The target is an SDR family NAD(P)-dependent oxidoreductase from Bacteroidota, possibly just one domain of it.

Target sequence: MDVTLITGASDGIGKALATQLAERKHNLLLVARSADKLDRLCTQLTKTYGIQAHYIPADLSKPDAAGQVYEECQKKKADNYAVGQQCRHWLQW

Starting minibinder: SKRFRLLVVDEERDIVVEVEVTIRRDENGELRGSPRILRRNAEVEVEVRFIEGSLVVSIRARKDGHSQLVIFVFSPEQVERILNSN

Predicted starting complex, target first:
Amino acid sequence: MDVTLITGASDGIGKALATQLAERKHNLLLVARSADKLDRLCTQLTKTYGIQAHYIPADLSKPDAAGQVYEECQKKKADNYAVGQQCRHWLQW
Amino acid sequence: SKRFRLLVVDEERDIVVEVEVTIRRDENGELRGSPRILRRNAEVEVEVRFIEGSLVVSIRARKDGHSQLVIFVFSPEQVERILNSN
Repeated sequence: MDVTLITGASDGIGKALATQLAERKHNLLLVARSADKLDRLCTQLTKTYGIQAHYIPADLSKPDAAGQVYEECQKKKADNYAVGQQCRHWLQW
Repeated sequence: SKRFRLLVVDEERDIVVEVEVTIRRDENGELRGSPRILRRNAEVEVEVRFIEGSLVVSIRARKDGHSQLVIFVFSPEQVERILNSN
């Protein structure tokens, strides 16, 4: 199952892009700092558009962010097979 | 101008794409950005846009009938940090 990864997704332009892609029936993996904003957004997008929406809280401006995202994906893989398949995307700064 | 690299890897689909993004302010103070594909083993489309001070880089890779889309969004504050870094 294909999932579109969007960083910076919890507000501003990233949130707007996530919403537009959900409307176009993209399944999403959202990465941003605020877990609370991401959870609310993913819940709203799933309810409104019927897509799969998952999130990983992370600050991608930090040097260890890619490793942090990878570790969170491994945890979610243990709890959710679909999320685990999408954890191979990397950001390098 | 400043440069940074973005890496997209999908091991299940055997996709590897590395893109260098250059950003700068021109002589009129306007933000400019351009991509350069450093490495790919897939068909790749890259778009670099500035929207209200945010930087949006979209990378779409296609290989063997599969398509992956990754969108990197940098806030205006992150853009300024990049432009002002040493």

All structures were generated by a model, and all effects on binding were predicted from them rather than measured.

Changing binder Glu12 to Gln left predicted binding unchanged. This loop residue grazed target Gln85 as Glu, and both Tyr81 and Gln85 as Gln, so its charge seemed to matter little. The starting design remained the template, meaning the best design so far, on which each mutant was built.

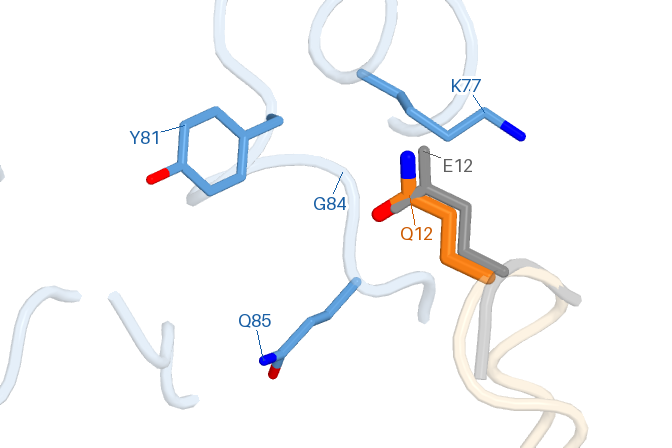
Glu12 to Gln near target Tyr81 and Gln85, with the old binder overlaid on the new pose, the old side chain gray, the new one orange and target residues blue. These views use one predicted model apiece and draw its polar contacts as dashes; only those that persist from model to model count as bonds in the text.

Leu6 to Met, in the binder's first strand, made no difference to predicted binding. Leu had only brushed target Gln92, whereas the flexible Met settled against Leu91. Backbone hydrogen bonds also formed from binder Arg5 to target Gln92 and from binder Val9 to target Arg88, without evident benefit.

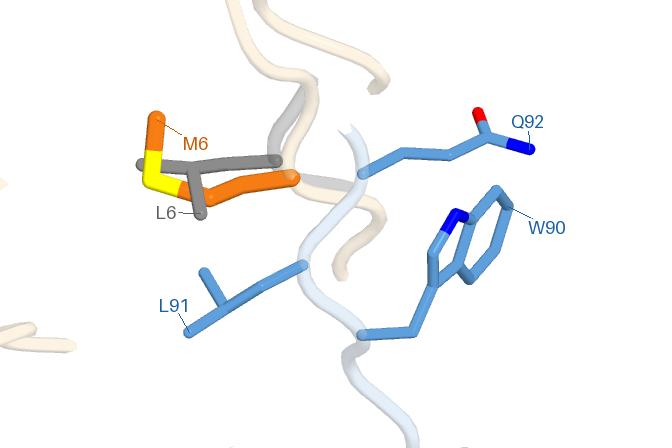
Leu6 to Met, with target Trp90, Leu91 and Gln92.

With Leu69 to Gln, in the sixth strand, predicted binding stayed level. Both residues lay against target Thr4 and made a backbone hydrogen bond with Leu5. Pairing between strands uses main-chain atoms, which probably explains why a polar side chain could replace a hydrophobic one here.

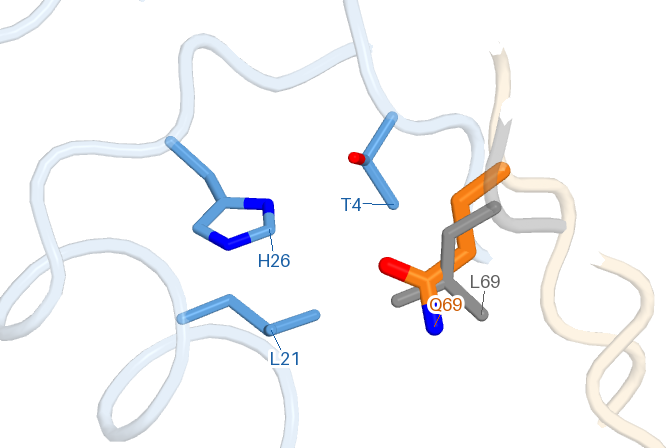
Leu69 to Gln, with target Thr4, Leu21 and His26.

The Leu7 to Phe mutant was about as good a predicted binder as the template. Leu, in the first strand, rested on target Trp90. Phe kept that contact, reached Gln92 and gained a backbone hydrogen bond with Trp90. As at position 6, closer contact with the target's C-terminal tail was not enough to improve the design.

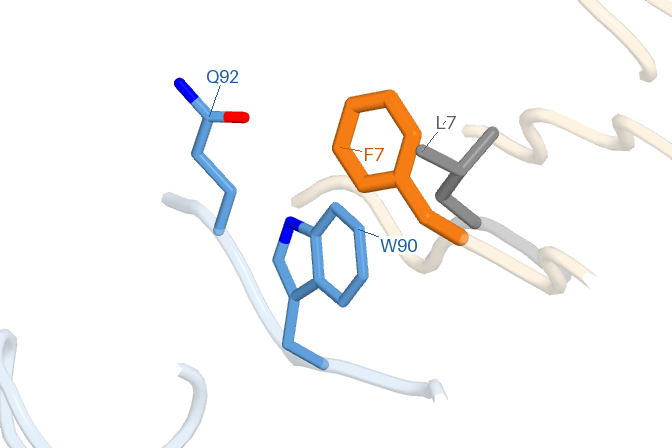
Leu7 to Phe beside target Trp90 and Gln92.

Val9 to Leu had no appreciable effect on predicted binding. The first strand lost the backbone hydrogen bond between Val9 and target His89, and Leu only skimmed Arg88 and Trp90. That particular bond to the tail appeared dispensable.

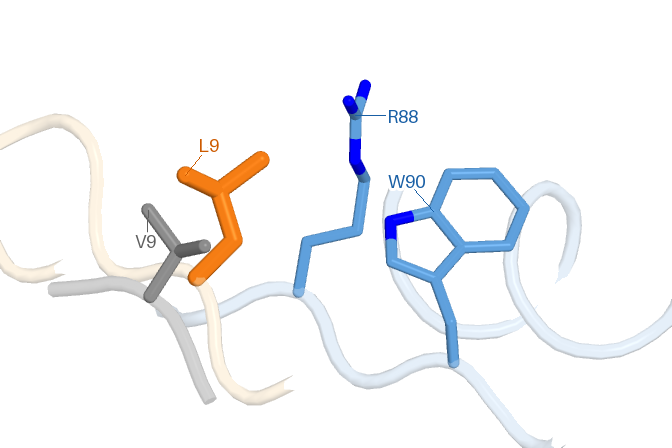
Val9 to Leu near target Arg88 and Trp90.

Predicted binding was also unchanged by Gln78 to Asp, in the binder's helix. Gln had a faint contact with target Ser61, and the shorter, acidic Asp had no lasting contact at all, suggesting there had been little to lose.

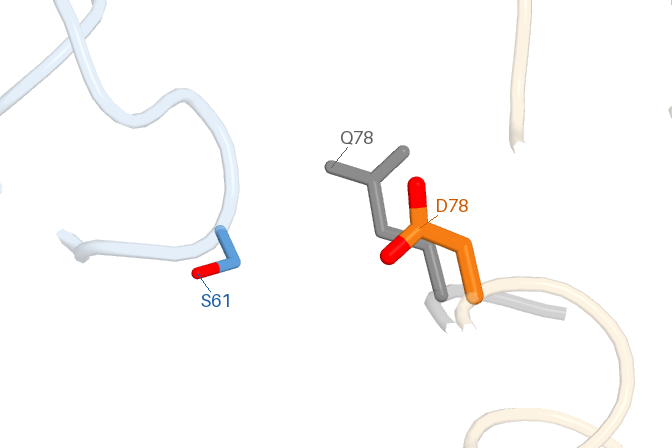
Gln78 to Asp, with target Ser61.

Gly53 to Asp improved predicted binding. Neither residue held a contact with the target, so the contacts do not explain the gain. The position lies in the loop between binder Ile51 and Ser54, both of which lay against target Ile13 in the starting design. Asp suits many tight turns and may have steadied this one. This mutant became the template.

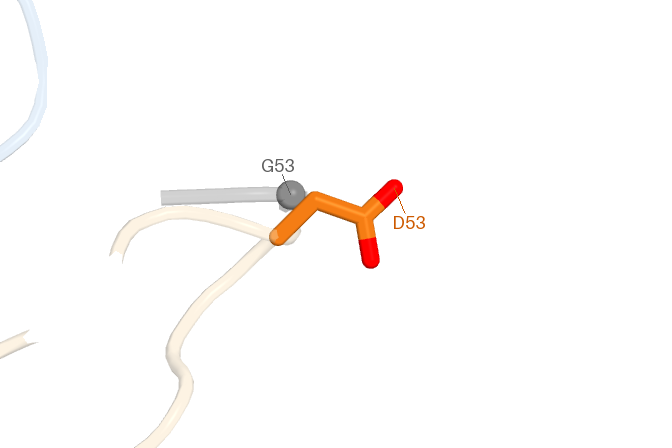
Gly53 to Asp, with no target residue close enough to be drawn.

Combining Phe4 to Ile, Ile71 to Met and Gln78 to Phe greatly reduced predicted binding, and the model could not place the binder reliably. In the template, Phe4 in the first strand had grazed target Leu91, Gln92 and Trp93, while Gln78 in the helix made no lasting contact. Ile71, in the sixth strand, had made backbone hydrogen bonds with target Leu5 and Thr7 and leaned on Ile6. Losing a β-branched residue, which favors strand geometry, from this central pairing is a plausible cause, but the substitutions were not tested separately.

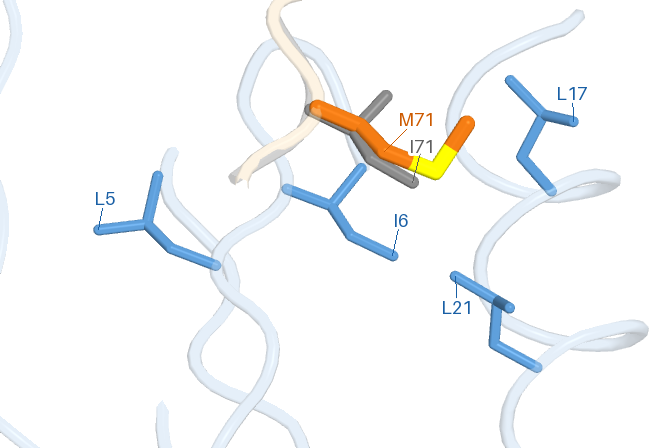
Ile71 to Met, with target Leu5, Ile6, Leu17 and Leu21.

Glu11 to Met left predicted binding where it was. In this binder loop, Glu had just reached target Tyr70, and Met made fuller contact with it, as suits a nonpolar side chain beside an aromatic ring. The binder also moved on the target, and the new arrangement offered no net advantage.

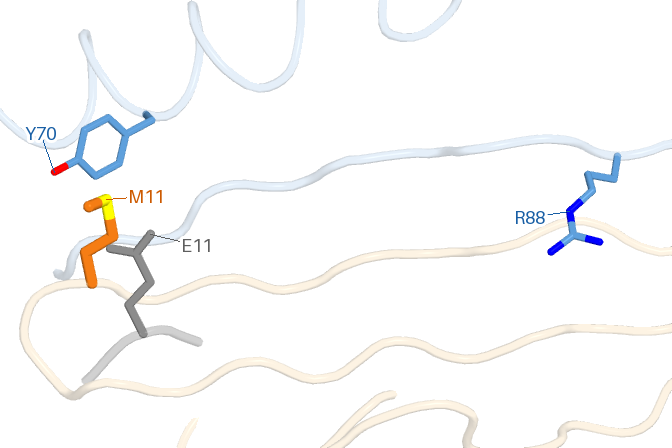
Glu11 to Met, with target Tyr70 and Arg88.

The Val8 to Thr mutant was a better predicted binder. Val, in the first strand, had no persistent target contact, and Thr lightly touched target Arg88. Elsewhere, binder Ser67 gained a hydrogen bond to target Asp2, while binder Gln68 lost one to the backbone of target Val3. Thr keeps the branched shape of Val and adds a hydroxyl, which may suit the polar surroundings, though such small contact changes leave the cause uncertain. Thr8 joined Asp53 in the template.

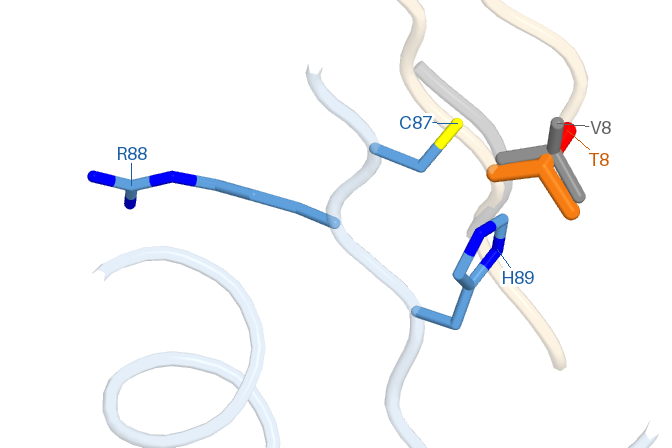
Val8 to Thr, with target Cys87, Arg88 and His89.

Replacing Arg60 with Asn, in the fifth strand, did not alter predicted binding. Neither side chain engaged the target consistently, so the long, positively charged Arg seemed unnecessary for the interface.

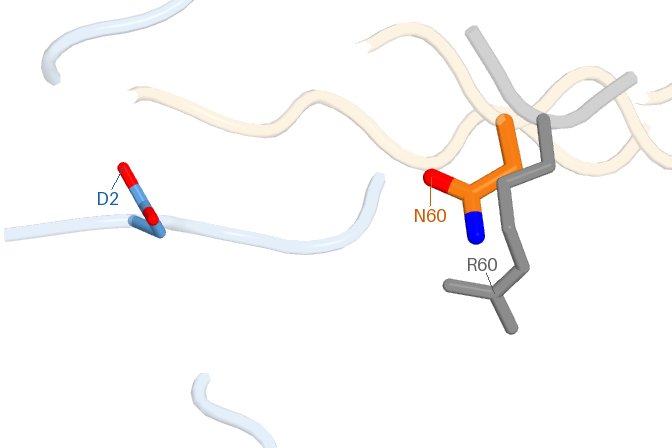
Arg60 to Asn, with target Asp2.

Arg5 to Met likewise gave a comparable predicted binder. From the first strand, Arg had brushed target Trp90, Leu91 and Gln92, and Met still brushed the latter two. The hydrogen bond from binder Ser67 to target Asp2 disappeared at no apparent cost, which argues against its being essential.

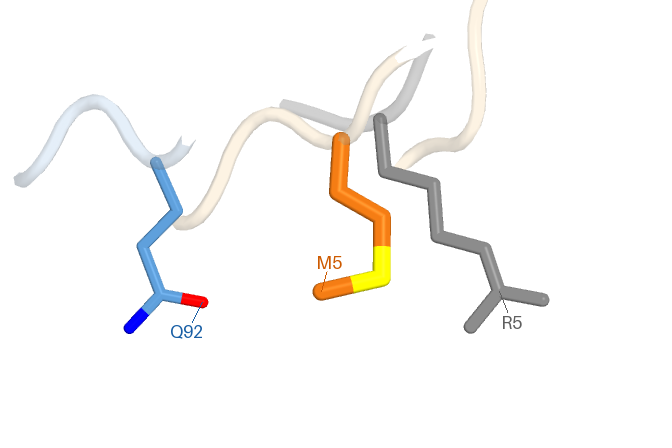
Arg5 to Met near target Gln92.

Predicted binding was reduced by Phe74 to Leu, in the sixth strand. The Phe ring had sat against target Leu91, whereas Leu made only glancing contact with Leu91 and Trp93. Binder Glu11 also lost its contact with target Tyr70, and the Ser67 hydrogen bond was absent. A broad aromatic face probably supported the target's tail better than the smaller aliphatic group could.

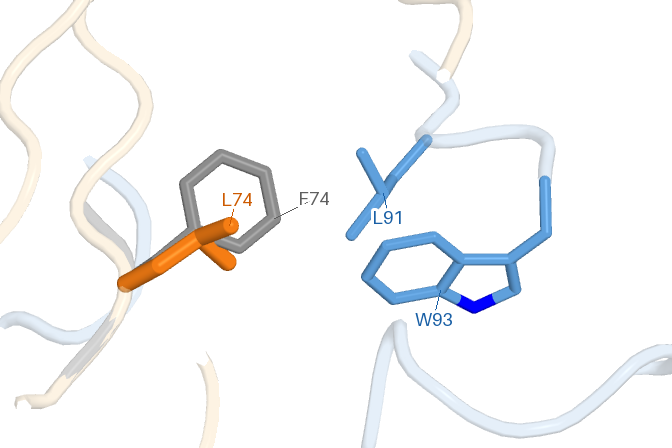
Phe74 to Leu, with target Leu91 and Trp93.

Together, Arg3 to Glu, Leu7 to Lys and Ser54 to Thr left predicted binding unchanged. In the first strand, position 3 lost a faint contact with target Trp93, and Lys7 only grazed Cys87, His89 and Trp90, where Leu had rested on Trp90. In the fifth strand, Thr54 lay against target Ile13 just as Ser had. Since Phe had also been tolerated at position 7, that site seemed undemanding, although effects within this combination could have cancelled.

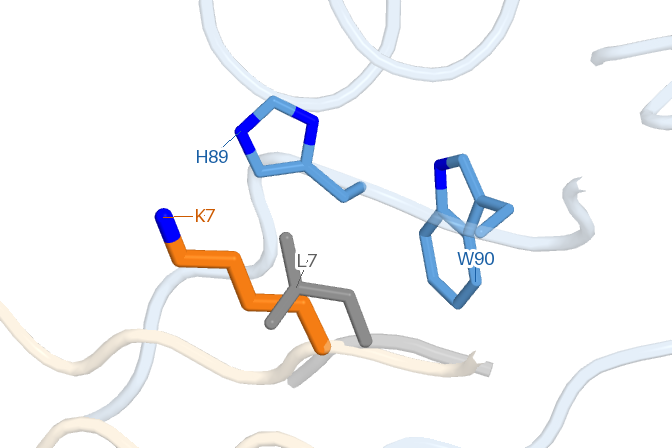
Leu7 to Lys beside target His89 and Trp90.

The mutant carrying Val9 to Tyr, Arg13 to Leu and Arg60 to Val was a much poorer predicted binder. Val9 had been in light contact with target Gln86, Cys87 and Arg88, and the bulky Tyr retained only Gln86. Positions 13 and 60 had no stable target contact before or after. Binder Glu11 came away from target Tyr70, and binder Ser67 from target Asp2. All three substitutions plausibly altered the binder's surface, and the loss could not be assigned to any one of them.

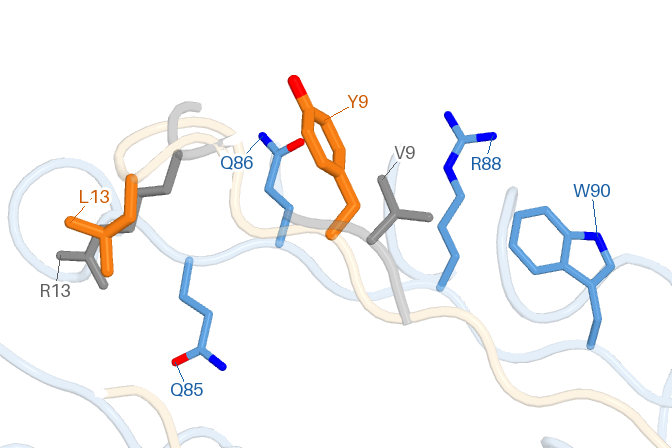
Val9 to Tyr and Arg13 to Leu, with target Gln85, Gln86, Arg88 and Trp90.

On its own, Arg13 to Ser reduced predicted binding. Neither residue at this loop position held a contact with the target, so there was no direct explanation. Arg13 had, however, formed a salt bridge with target Asp2 in the starting design, and its positive charge may still have helped. That would also fit the decline of the mutant containing Leu13.

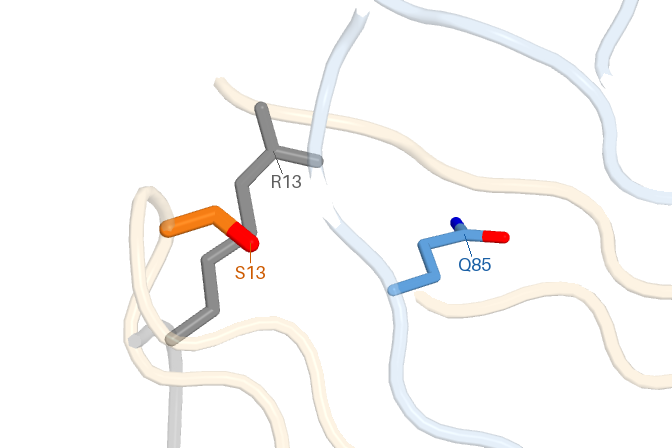
Arg13 to Ser, with target Gln85.

Val9 to Arg, Glu12 to Pro and Phe72 to His together improved predicted binding. Arg9 exchanged the loose contacts of Val with target residues 86 to 88 for a backbone hydrogen bond with Gln85. Pro12 gave up a slight contact with target Gly84 and may have stiffened its loop. In the sixth strand, Phe72 had lain against target Thr7 and His89, whereas His hydrogen-bonded to Thr7 and contacted Cys87. A ring with polar nitrogens is a natural partner for threonine.

Next door, the hydrogen bond from binder Val73 to target Thr7 became backbone-to-backbone, and Val73 gained contacts with target Gly8 and Ile13, while the Ser67 bond was lost. Better strand pairing may underlie the gain, but no substitution was isolated. All three were carried into the template.

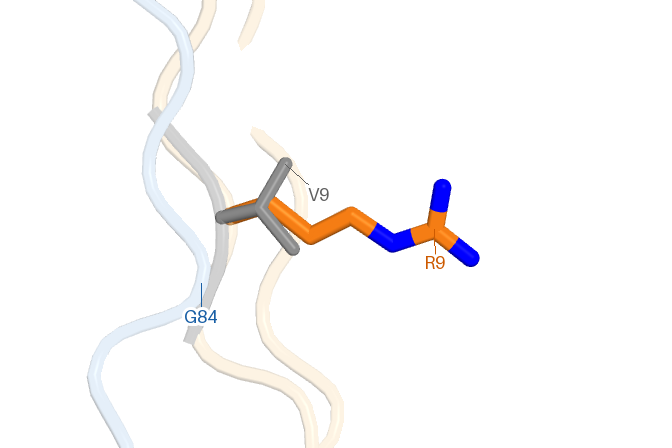
Val9 to Arg near target Gly84, with the old binder overlaid on the new pose.

Arg5 to Glu, Leu7 to Tyr and Phe74 to Leu gave a poorer predicted binder. The binder repositioned, with residue 5 moving from target Trp90 to Gln92, and residue 74 from His89 to Trp93. Leu7 had skimmed target residues 86 to 88, whereas Tyr lay against His89 and made backbone hydrogen bonds with His89 and Trp90. Binder Asp10 also gained a hydrogen bond to target Gln85, yet these additions did not rescue the design. Leu74 had been unfavorable alone and may have contributed again.

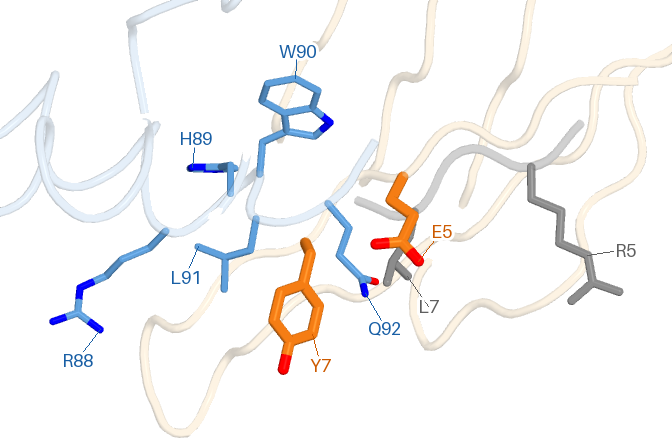
Leu7 to Tyr and Arg5 to Glu along target Arg88 to Gln92, with the old binder overlaid on the new pose.

The best design overall carried Val8 to Thr, Val9 to Arg, Glu12 to Pro, Gly53 to Asp and Phe72 to His. It was a far better predicted binder than the starting design, and its interface was modelled with confidence.

Final sequence: SKRFRLLTRDEPRDIVVEVEVTIRRDENGELRGSPRILRRNAEVEVEVRFIEDSLVVSIRARKDGHSQLVIHVFSPEQVERILNSN

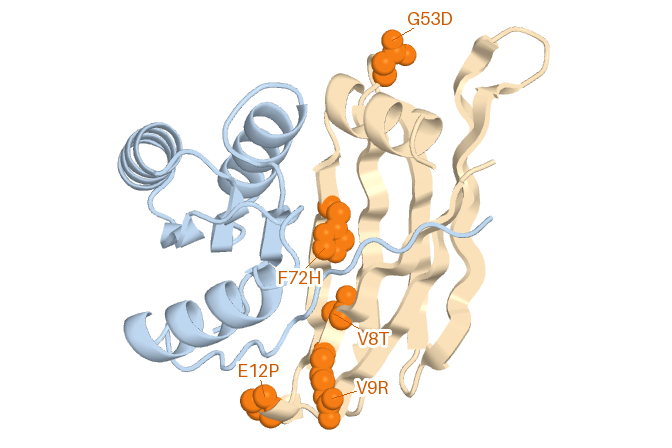
The final complex, with the target pale blue, the binder pale orange and side chains that differ from the start shown as orange spheres.

For this target, the predictions favored a binder strand paired with target Thr4 to Thr7 through the backbones of binder residues 69, 71 and 73. Position 69 accepted Leu or Gln. The best design kept branched hydrophobic residues at 70, 71 and 73, with His72 hydrogen-bonded to target Thr7. Binder Ile51, Val56 and Val73, with Ser or Thr at 54, covered the target helix at Ile13, Gly14 and Leu17.

Against the target's tail, the predictions favored aromatic Phe74, while binder Phe4, Arg5 and Leu6 met target Leu91, Trp90 and His89, respectively. Positions 5 to 7 tolerated several side chains, and extra backbone bonds from them to the tail did not accompany any gain. Arg13 was preferred, and it formed a salt bridge with target Asp2 in the final model. Asp53 and Thr8 each helped despite little or no direct contact, while Arg9, Pro12 and His72 were supported only as a set. The predictions argued against shrinking Phe74 to Leu, removing Arg13 and, less certainly, disturbing Ile71 at the center of the strand pairing.